Biochemist: The target is a STAS/SEC14 domain-containing protein from Fulvivirga.

Target sequence: MDKKVNCYYDQEKGIFYKKLSGDIYLGDLITSWESIIHAKLFPDHTKQFIIDYREARLRVDPDRVKDIANIYKERNHIFSKAKVALIMQKPEQVIMPILVNEEQCGVEFKPFYTEEAAVEWLNR

Starting minibinder sequence: QERLLDELLDLALKGEPSEEVEEELEEVIREYIREYGGSTREVYDFLVAFANALQAKAEEQGIDFDVEEFSEILARIVRAFLRLYRAWRRRR

Co-folded model of the target and the binder:
Amino acid sequence: MDKKVNCYYDQEKGIFYKKLSGDIYLGDLITSWESIIHAKLFPDHTKQFIIDYREARLRVDPDRVKDIANIYKERNHIFSKAKVALIMQKPEQVIMPILVNEEQCGVEFKPFYTEEAAVEWLNR
Amino acid sequence: QERLLDELLDLALKGEPSEEVEEELEEVIREYIREYGGSTREVYDFLVAFANALQAKAEEQGIDFDVEEFSEILARIVRAFLRLYRAWRRRR
């Protein structure tokens, strides 16, 4: 049910982790952020995020790319100037993040194949 | 269209972009759009195939990309596709 999304805030690193699993639809992306923010699962000043979708399959129609970008645009008070590292394992998974970045949503998205590389980039 | 895919792969792997390389890349993309410029879904599926083939071809040639370099190459191709596809849709 809510096993599609697991999250954790690392106080020592100041990083919020979000792990996606299974088939992920647009509604899952929207609802997960709404729930996380409502429950205040990370401090208001958090600007470092990891979204791990190595075990996920993104099932969003490419015609809905703007709707993905709007999740972040509509929550600009939270995500402005945030760094979001995306953990993936297949080269094809890079395409959708690139399309979302072209919508200029105010967030810096960057792909990585390992968590270690993502953390290193976030700490720069 | 395997020929167009192969031509894009070769151009993407030339490293430093030049005006000449970019013009060739754009012409290949225009040809693809003329033949297949029906839907966003078709363009997306091509870009997915291109990403997988680019990695495979780089490995075959002994080119060692980190994900940042790979993403930059893909972003260049994707941006060109989006610009040309949007222009084509406006003129149709």

All structures and binding outcomes here are computed predictions, not experimental measurements.

The first design changes the binder with valine in place of Thr40, threonine in place of Val67 and leucine in place of Arg86. What happens?

Structural biologist: The set is predicted to be neutral. Val40, in helix 3, stays against the target's Pro62 and Asp63 but cannot hydrogen-bond to the aspartate. Thr67, in helix 4, trades contact with target Pro111 for a hydrogen bond to the backbone of target Tyr113. Arg86 only grazed the target. The starting design remains the parent sequence.

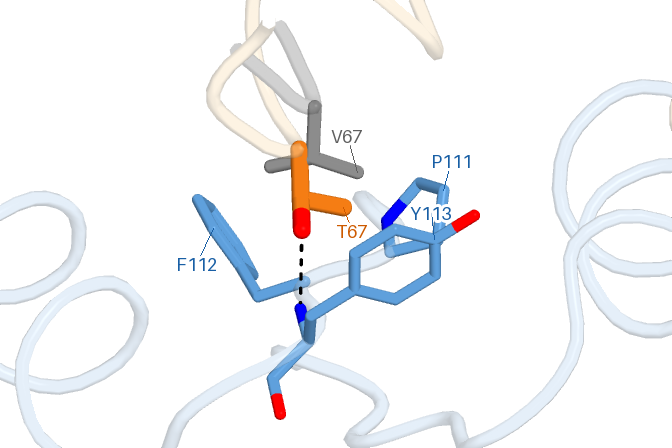
Threonine in place of Val67 near target Pro111, Phe112 and Tyr113, with the old side chain gray, the new one orange and target residues blue. Here and below, any dashes link polar atoms that lie close in one sampled model; the text counts only contacts that most of the models share.

Biochemist: What about isoleucine in place of Leu47 and glutamine in place of Phe70?

Structural biologist: Predicted binding is much weaker. Ile47 still meets the target's Ile95, but Gln70 gives up the ring's contact with target Pro91 and hydrogen-bonds to target Tyr113 instead. A polar bond may be poor compensation for a ring against proline, though either change could contribute.

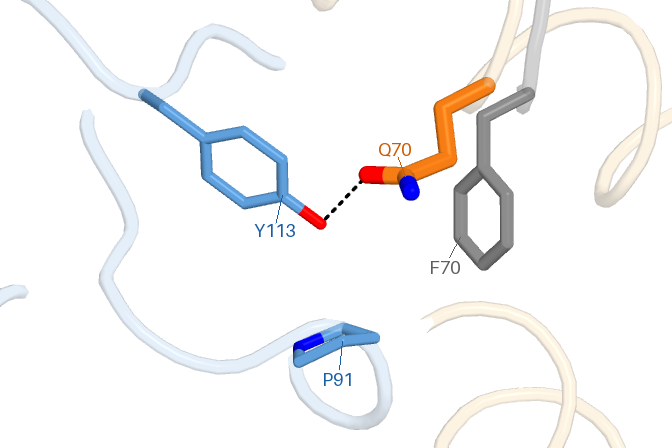
Glutamine in place of Phe70, with target Pro91 and Tyr113.

Biochemist: And leucine in place of Val78, with glutamine in place of Arg79?

Structural biologist: That comes out level in the prediction. Leu78 extends from the target's Ile98 to Leu99 and Glu102, while Gln79 replaces a salt bridge to that glutamate with a hydrogen bond. The binder's Ala51 and Leu74 lose touch with target Ile95, so gains and losses may cancel.

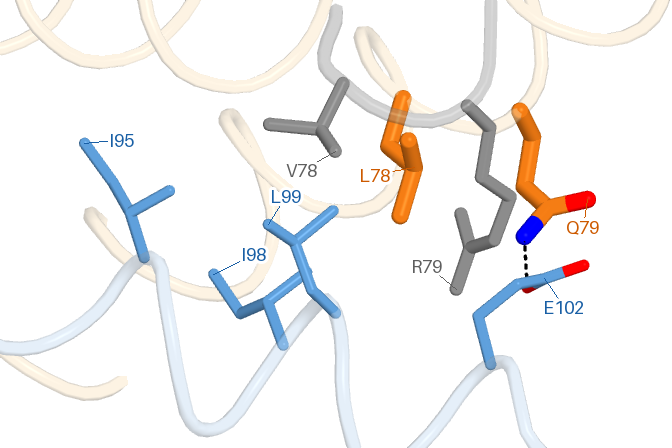
Leucine in place of Val78 and glutamine in place of Arg79, with target Ile95, Ile98, Leu99 and Glu102.

Biochemist: Next is glutamate in place of Arg30, alanine in place of Gln55 and isoleucine in place of Val78.

Structural biologist: Predicted binding is about the same. Position 30 lies off the interface, and Ala55 still touches the target's Pro91. Ile78 keeps target Ile98 and adds Ile95, which the binder's Leu74 lets go. Position 78 seems to accept a slightly larger aliphatic side chain.

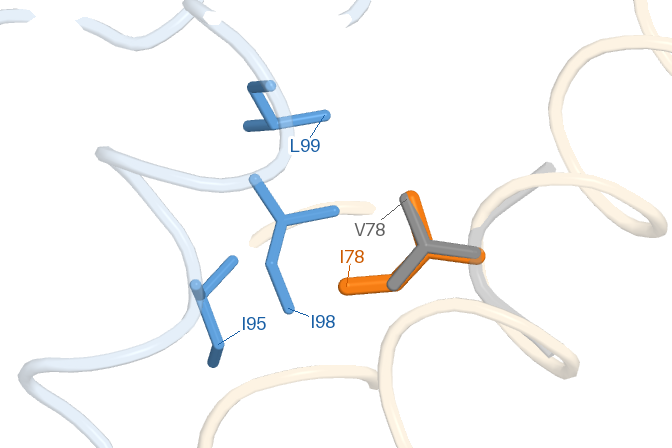
Isoleucine in place of Val78, with target Ile95, Ile98 and Leu99.

Biochemist: How about glycine in place of Arg41, valine in place of Gln55 and phenylalanine in place of Val78?

Structural biologist: This design falls far behind in the prediction, with no reliable placement on the target. In the parent sequence, these positions touch the target's Pro62, Pro91 and Ile98, respectively. A ring at 78 may be too bulky, and glycine and valine can destabilize helices, but I cannot separate those effects.

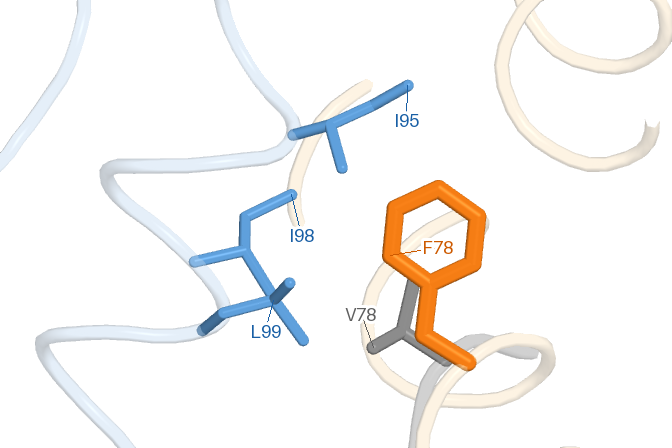
Phenylalanine in place of Val78, with target Ile95, Ile98 and Leu99.

Biochemist: What follows from arginine in place of Leu47, glutamine in place of Val48 and valine in place of Leu74?

Structural biologist: The combination is predicted to be strongly deleterious, and its binding geometry is too uncertain to read. The original leucines cover the target's Val94 and Ile95 between them, while Val48 lies against its Glu92. Bringing charged and polar groups to this largely hydrophobic patch while shortening residue 74 plausibly disrupts the fit.

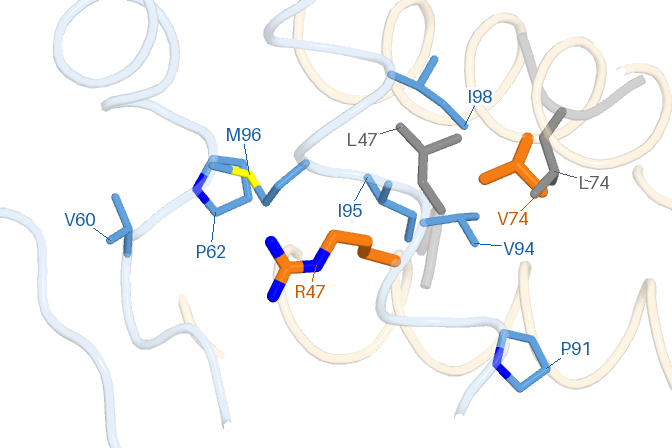
Valine in place of Leu74 and arginine in place of Leu47, with target residues including Val94, Ile95 and Ile98.

Biochemist: What does isoleucine in place of Tyr44 do alone?

Structural biologist: Predicted binding is weaker. From helix 3, the tyrosine spans the target's Pro62, Ile95, Met96 and Leu99. Isoleucine keeps only Pro62 and Leu99, and the neighboring binder residues Arg41 and Leu47 also lose contacts. The broad ring appears to bridge the target's loop and helix better.

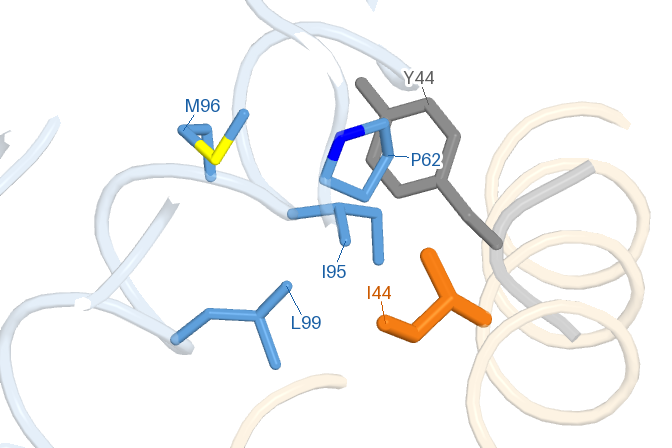
Isoleucine in place of Tyr44, with target Pro62, Ile95, Met96 and Leu99.

Biochemist: And isoleucine in place of Leu47, with alanine in place of Ser71?

Structural biologist: The pair comes out behind in the prediction. Both positions keep their target partners, Ile95 and Pro111, but the binder's Tyr44 loses target Met96 and its Leu74 loses target Ile95. Isoleucine's branching near the backbone may disturb its neighbors, although it has not been tried alone at 47.

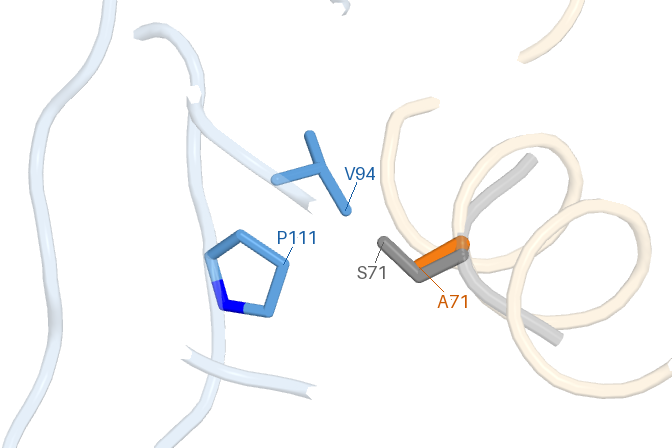
Alanine in place of Ser71, with target Val94 and Pro111.

Biochemist: Then glycine in place of Ala51 and methionine in place of Phe70?

Structural biologist: Together they are predicted to be deleterious. Gly51 loses the target's Ile95 and only brushes Pro91, while Met70 leaves that proline and finds no lasting partner. Both remove nonpolar contact, and glycine may also loosen helix 3.

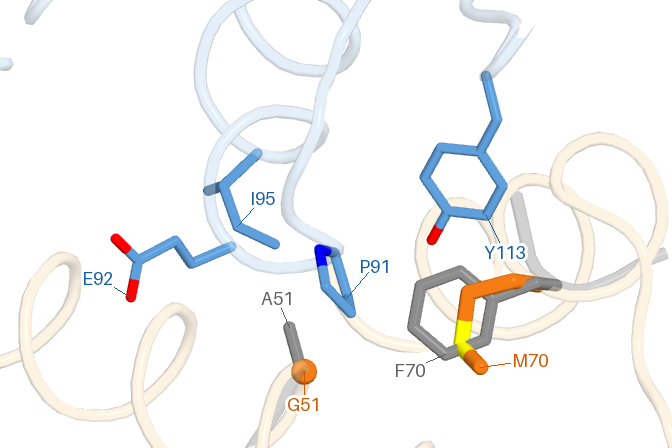
Glycine in place of Ala51 and methionine in place of Phe70, with target Pro91, Glu92, Ile95 and Tyr113.

Biochemist: Consider aspartate in place of Asn52, leucine in place of Gln55 and lysine in place of Arg86.

Structural biologist: Predicted binding weakens. Asn52 donated a hydrogen bond to the target's Glu92, whereas aspartate sets a negative charge beside it, making repulsion a likely contributor. Leu55 retains target Pro91, and Lys86 has no steady partner. Helix 4 also loses some contact with target Lys110 and Pro111.

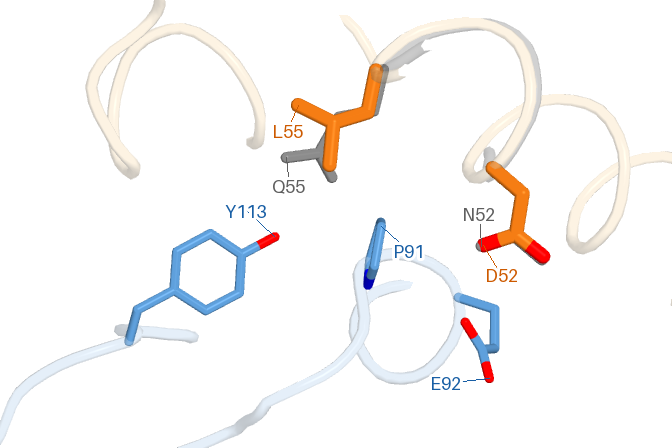
Aspartate in place of Asn52 and leucine in place of Gln55, with target Pro91, Glu92 and Tyr113.

Biochemist: What about tyrosine in place of Phe70?

Structural biologist: It is predicted to be neutral, so the parent sequence stays. Tyrosine rests against the target's Pro91 just as phenylalanine does. Glutamine and methionine both lost that contact, which suggests that the aromatic ring matters and the hydroxyl adds little.

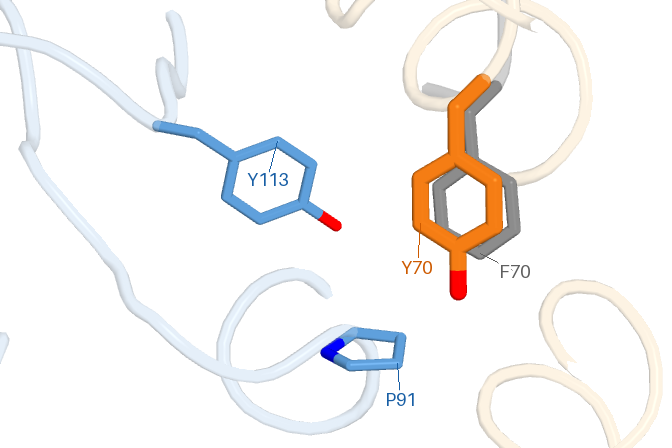
Tyrosine in place of Phe70, with target Pro91 and Tyr113.

Biochemist: And phenylalanine in place of Val67?

Structural biologist: Predicted binding is stronger. The ring keeps the target's Pro111, Phe112 and Tyr113 and also reaches its Val94, although the binder's Ser71 loses Pro111. It probably fills space between the target's strand and helix that valine left open. This design becomes the parent sequence.

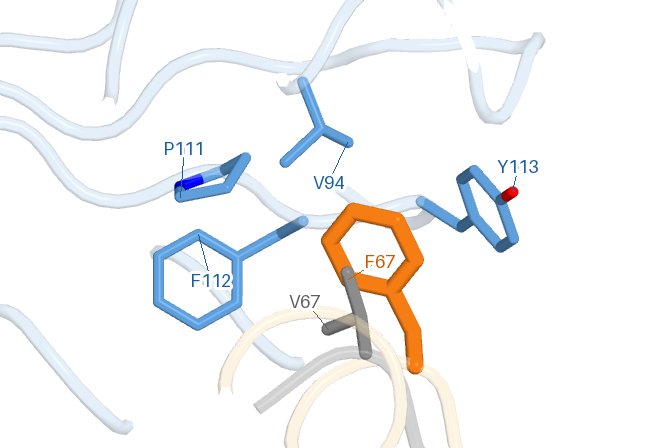
Phenylalanine in place of Val67, with target Val94, Pro111, Phe112 and Tyr113.

Biochemist: Now take glutamate in place of Arg34, methionine in place of Leu74 and lysine in place of Ala75.

Structural biologist: This design comes out ahead in the prediction. In the parent sequence, Leu74 now touches only the target's Val94, while flexible methionine reaches Ile95 too. Lys75 keeps target Ile98, and position 34 is off the interface. The binder's Phe70 gains target Val94 and its Val78 gains target Leu99. Fuller hydrophobic coverage may explain the result, but no change is isolated. All three carry forward.

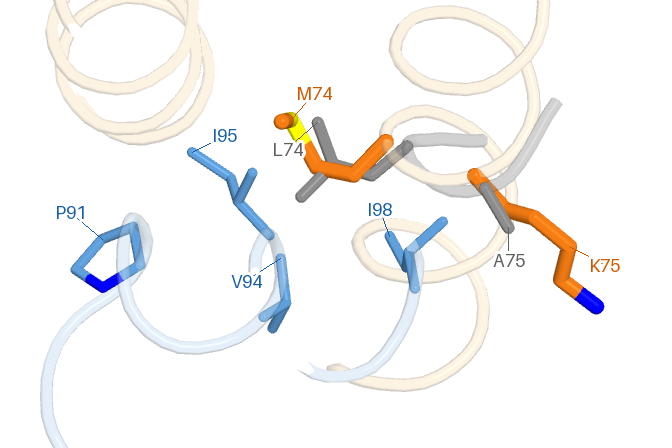
Methionine in place of Leu74 and lysine in place of Ala75, with target Pro91, Val94, Ile95 and Ile98.

Biochemist: How about glutamine in place of Pro17 and methionine in place of Thr40?

Structural biologist: The pair is predicted to be beneficial, and both join the parent sequence. Met40 gives up the hydrogen bond to the target's Asp63, keeps Pro62 and reaches Leu99, which the binder's Tyr44 releases. Longer nonpolar reach may suit this spot, though an indirect effect of Gln17, in a loop off the interface, remains possible.

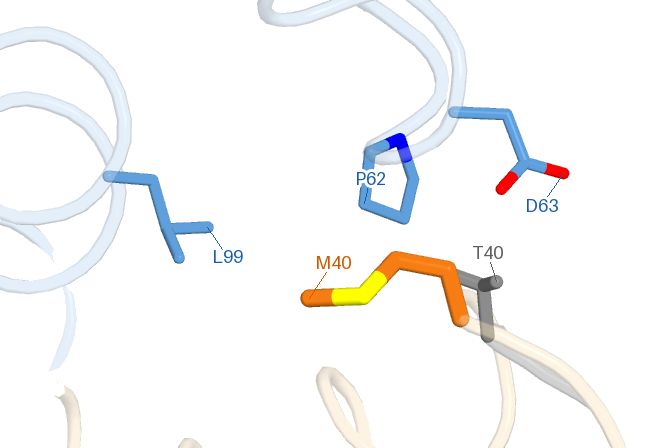
Methionine in place of Thr40, with target Pro62, Asp63 and Leu99.

Biochemist: What does arginine in place of Glu35 do?

Structural biologist: Predicted binding is essentially unchanged, and the change is not kept. Neither side chain at this helix 2 position engages the target, which probably explains why reversing the charge matters so little.

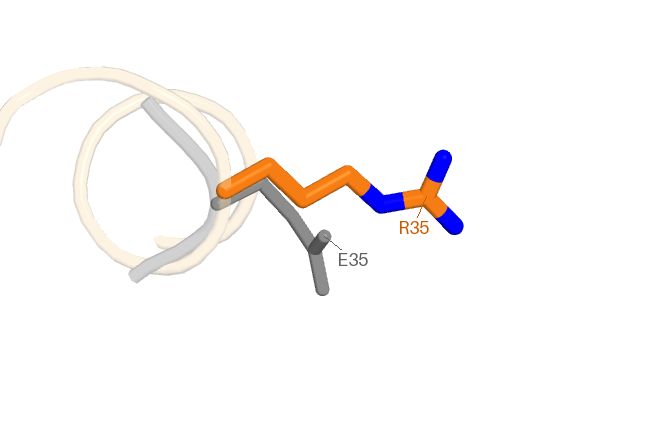
Arginine in place of Glu35, with no target residue close enough to draw.

Biochemist: And leucine in place of Ala51?

Structural biologist: Predicted binding is far weaker. Alanine sits against the target's Pro91 in the parent sequence. Leucine touches Glu92 as well, but the binder's Asn52 loses its hydrogen bond to that glutamate and its Phe70 loses target Val94. The larger side chain probably crowds a tight spot.

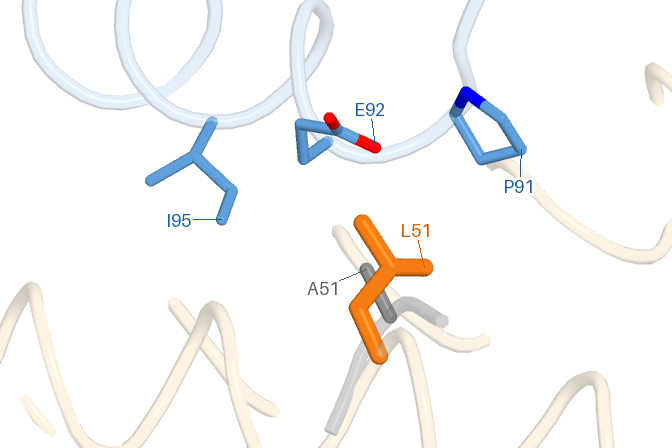
Leucine in place of Ala51, with target Pro91, Glu92 and Ile95.

Biochemist: What about arginine in place of Gly15, leucine in place of Ala49 and lysine in place of Trp88?

Structural biologist: The set is predicted to be neutral. None of these positions holds a steady contact with the target before or after, and the parent sequence stands.

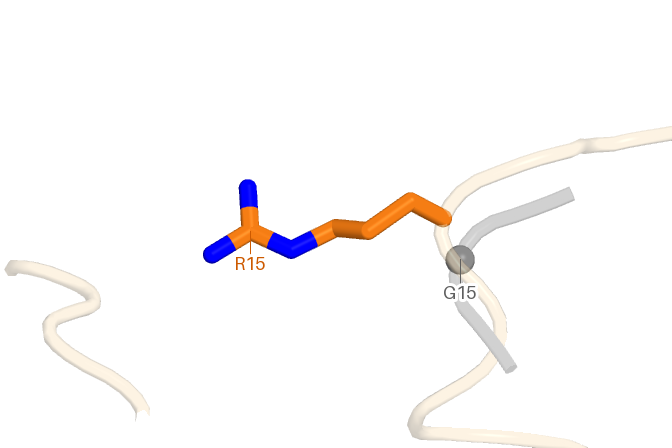
Arginine in place of Gly15, with no target residue within drawing range.

Biochemist: Which design is best overall, and what does this target want?

Structural biologist: The best carries Gln17, Glu34, Met40, Phe67, Met74 and Lys75. It comes out far ahead of the start in the prediction, with a confidently modelled interface.

Final sequence: QERLLDELLDLALKGEQSEEVEEELEEVIREYIEEYGGSMREVYDFLVAFANALQAKAEEQGIDFDFEEFSEIMKRIVRAFLRLYRAWRRRR

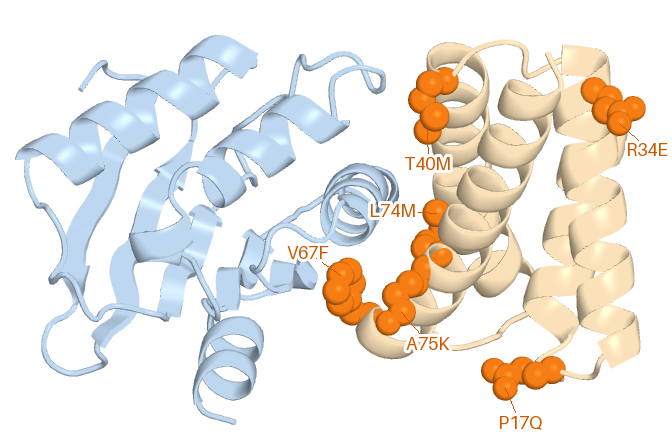
The final complex, with the target pale blue, the binder pale orange and side chains that differ from the start as orange spheres.

The predictions favor nonpolar coverage of the target's Pro91, Val94, Ile95, Ile98 and Leu99 by binder helices 3 and 4. Aromatic rings suit binder position 44, between the target's Pro62 and its helix, 67, between target Val94 and the Pro111 to Tyr113 stretch, and 70, against target Pro91. Methionine at 40 and 74 is favored, though each arrived with other changes. Leucine fits at 47, alanine at 51 and a modest aliphatic side chain at 78.

Around that core, the best design pairs its Asn52 with target Glu92, and its Glu68, Arg79 and Arg86 with target Lys110, Glu102 and Glu103, although neither arginine appears essential. The predictions argue most directly against bulk at 51 and losing the ring at 44. From combined changes, they also caution against a nonaromatic residue at 70, a negative charge at 52, polar groups at 47 and 48, glycine in helix 3 and a ring at 78.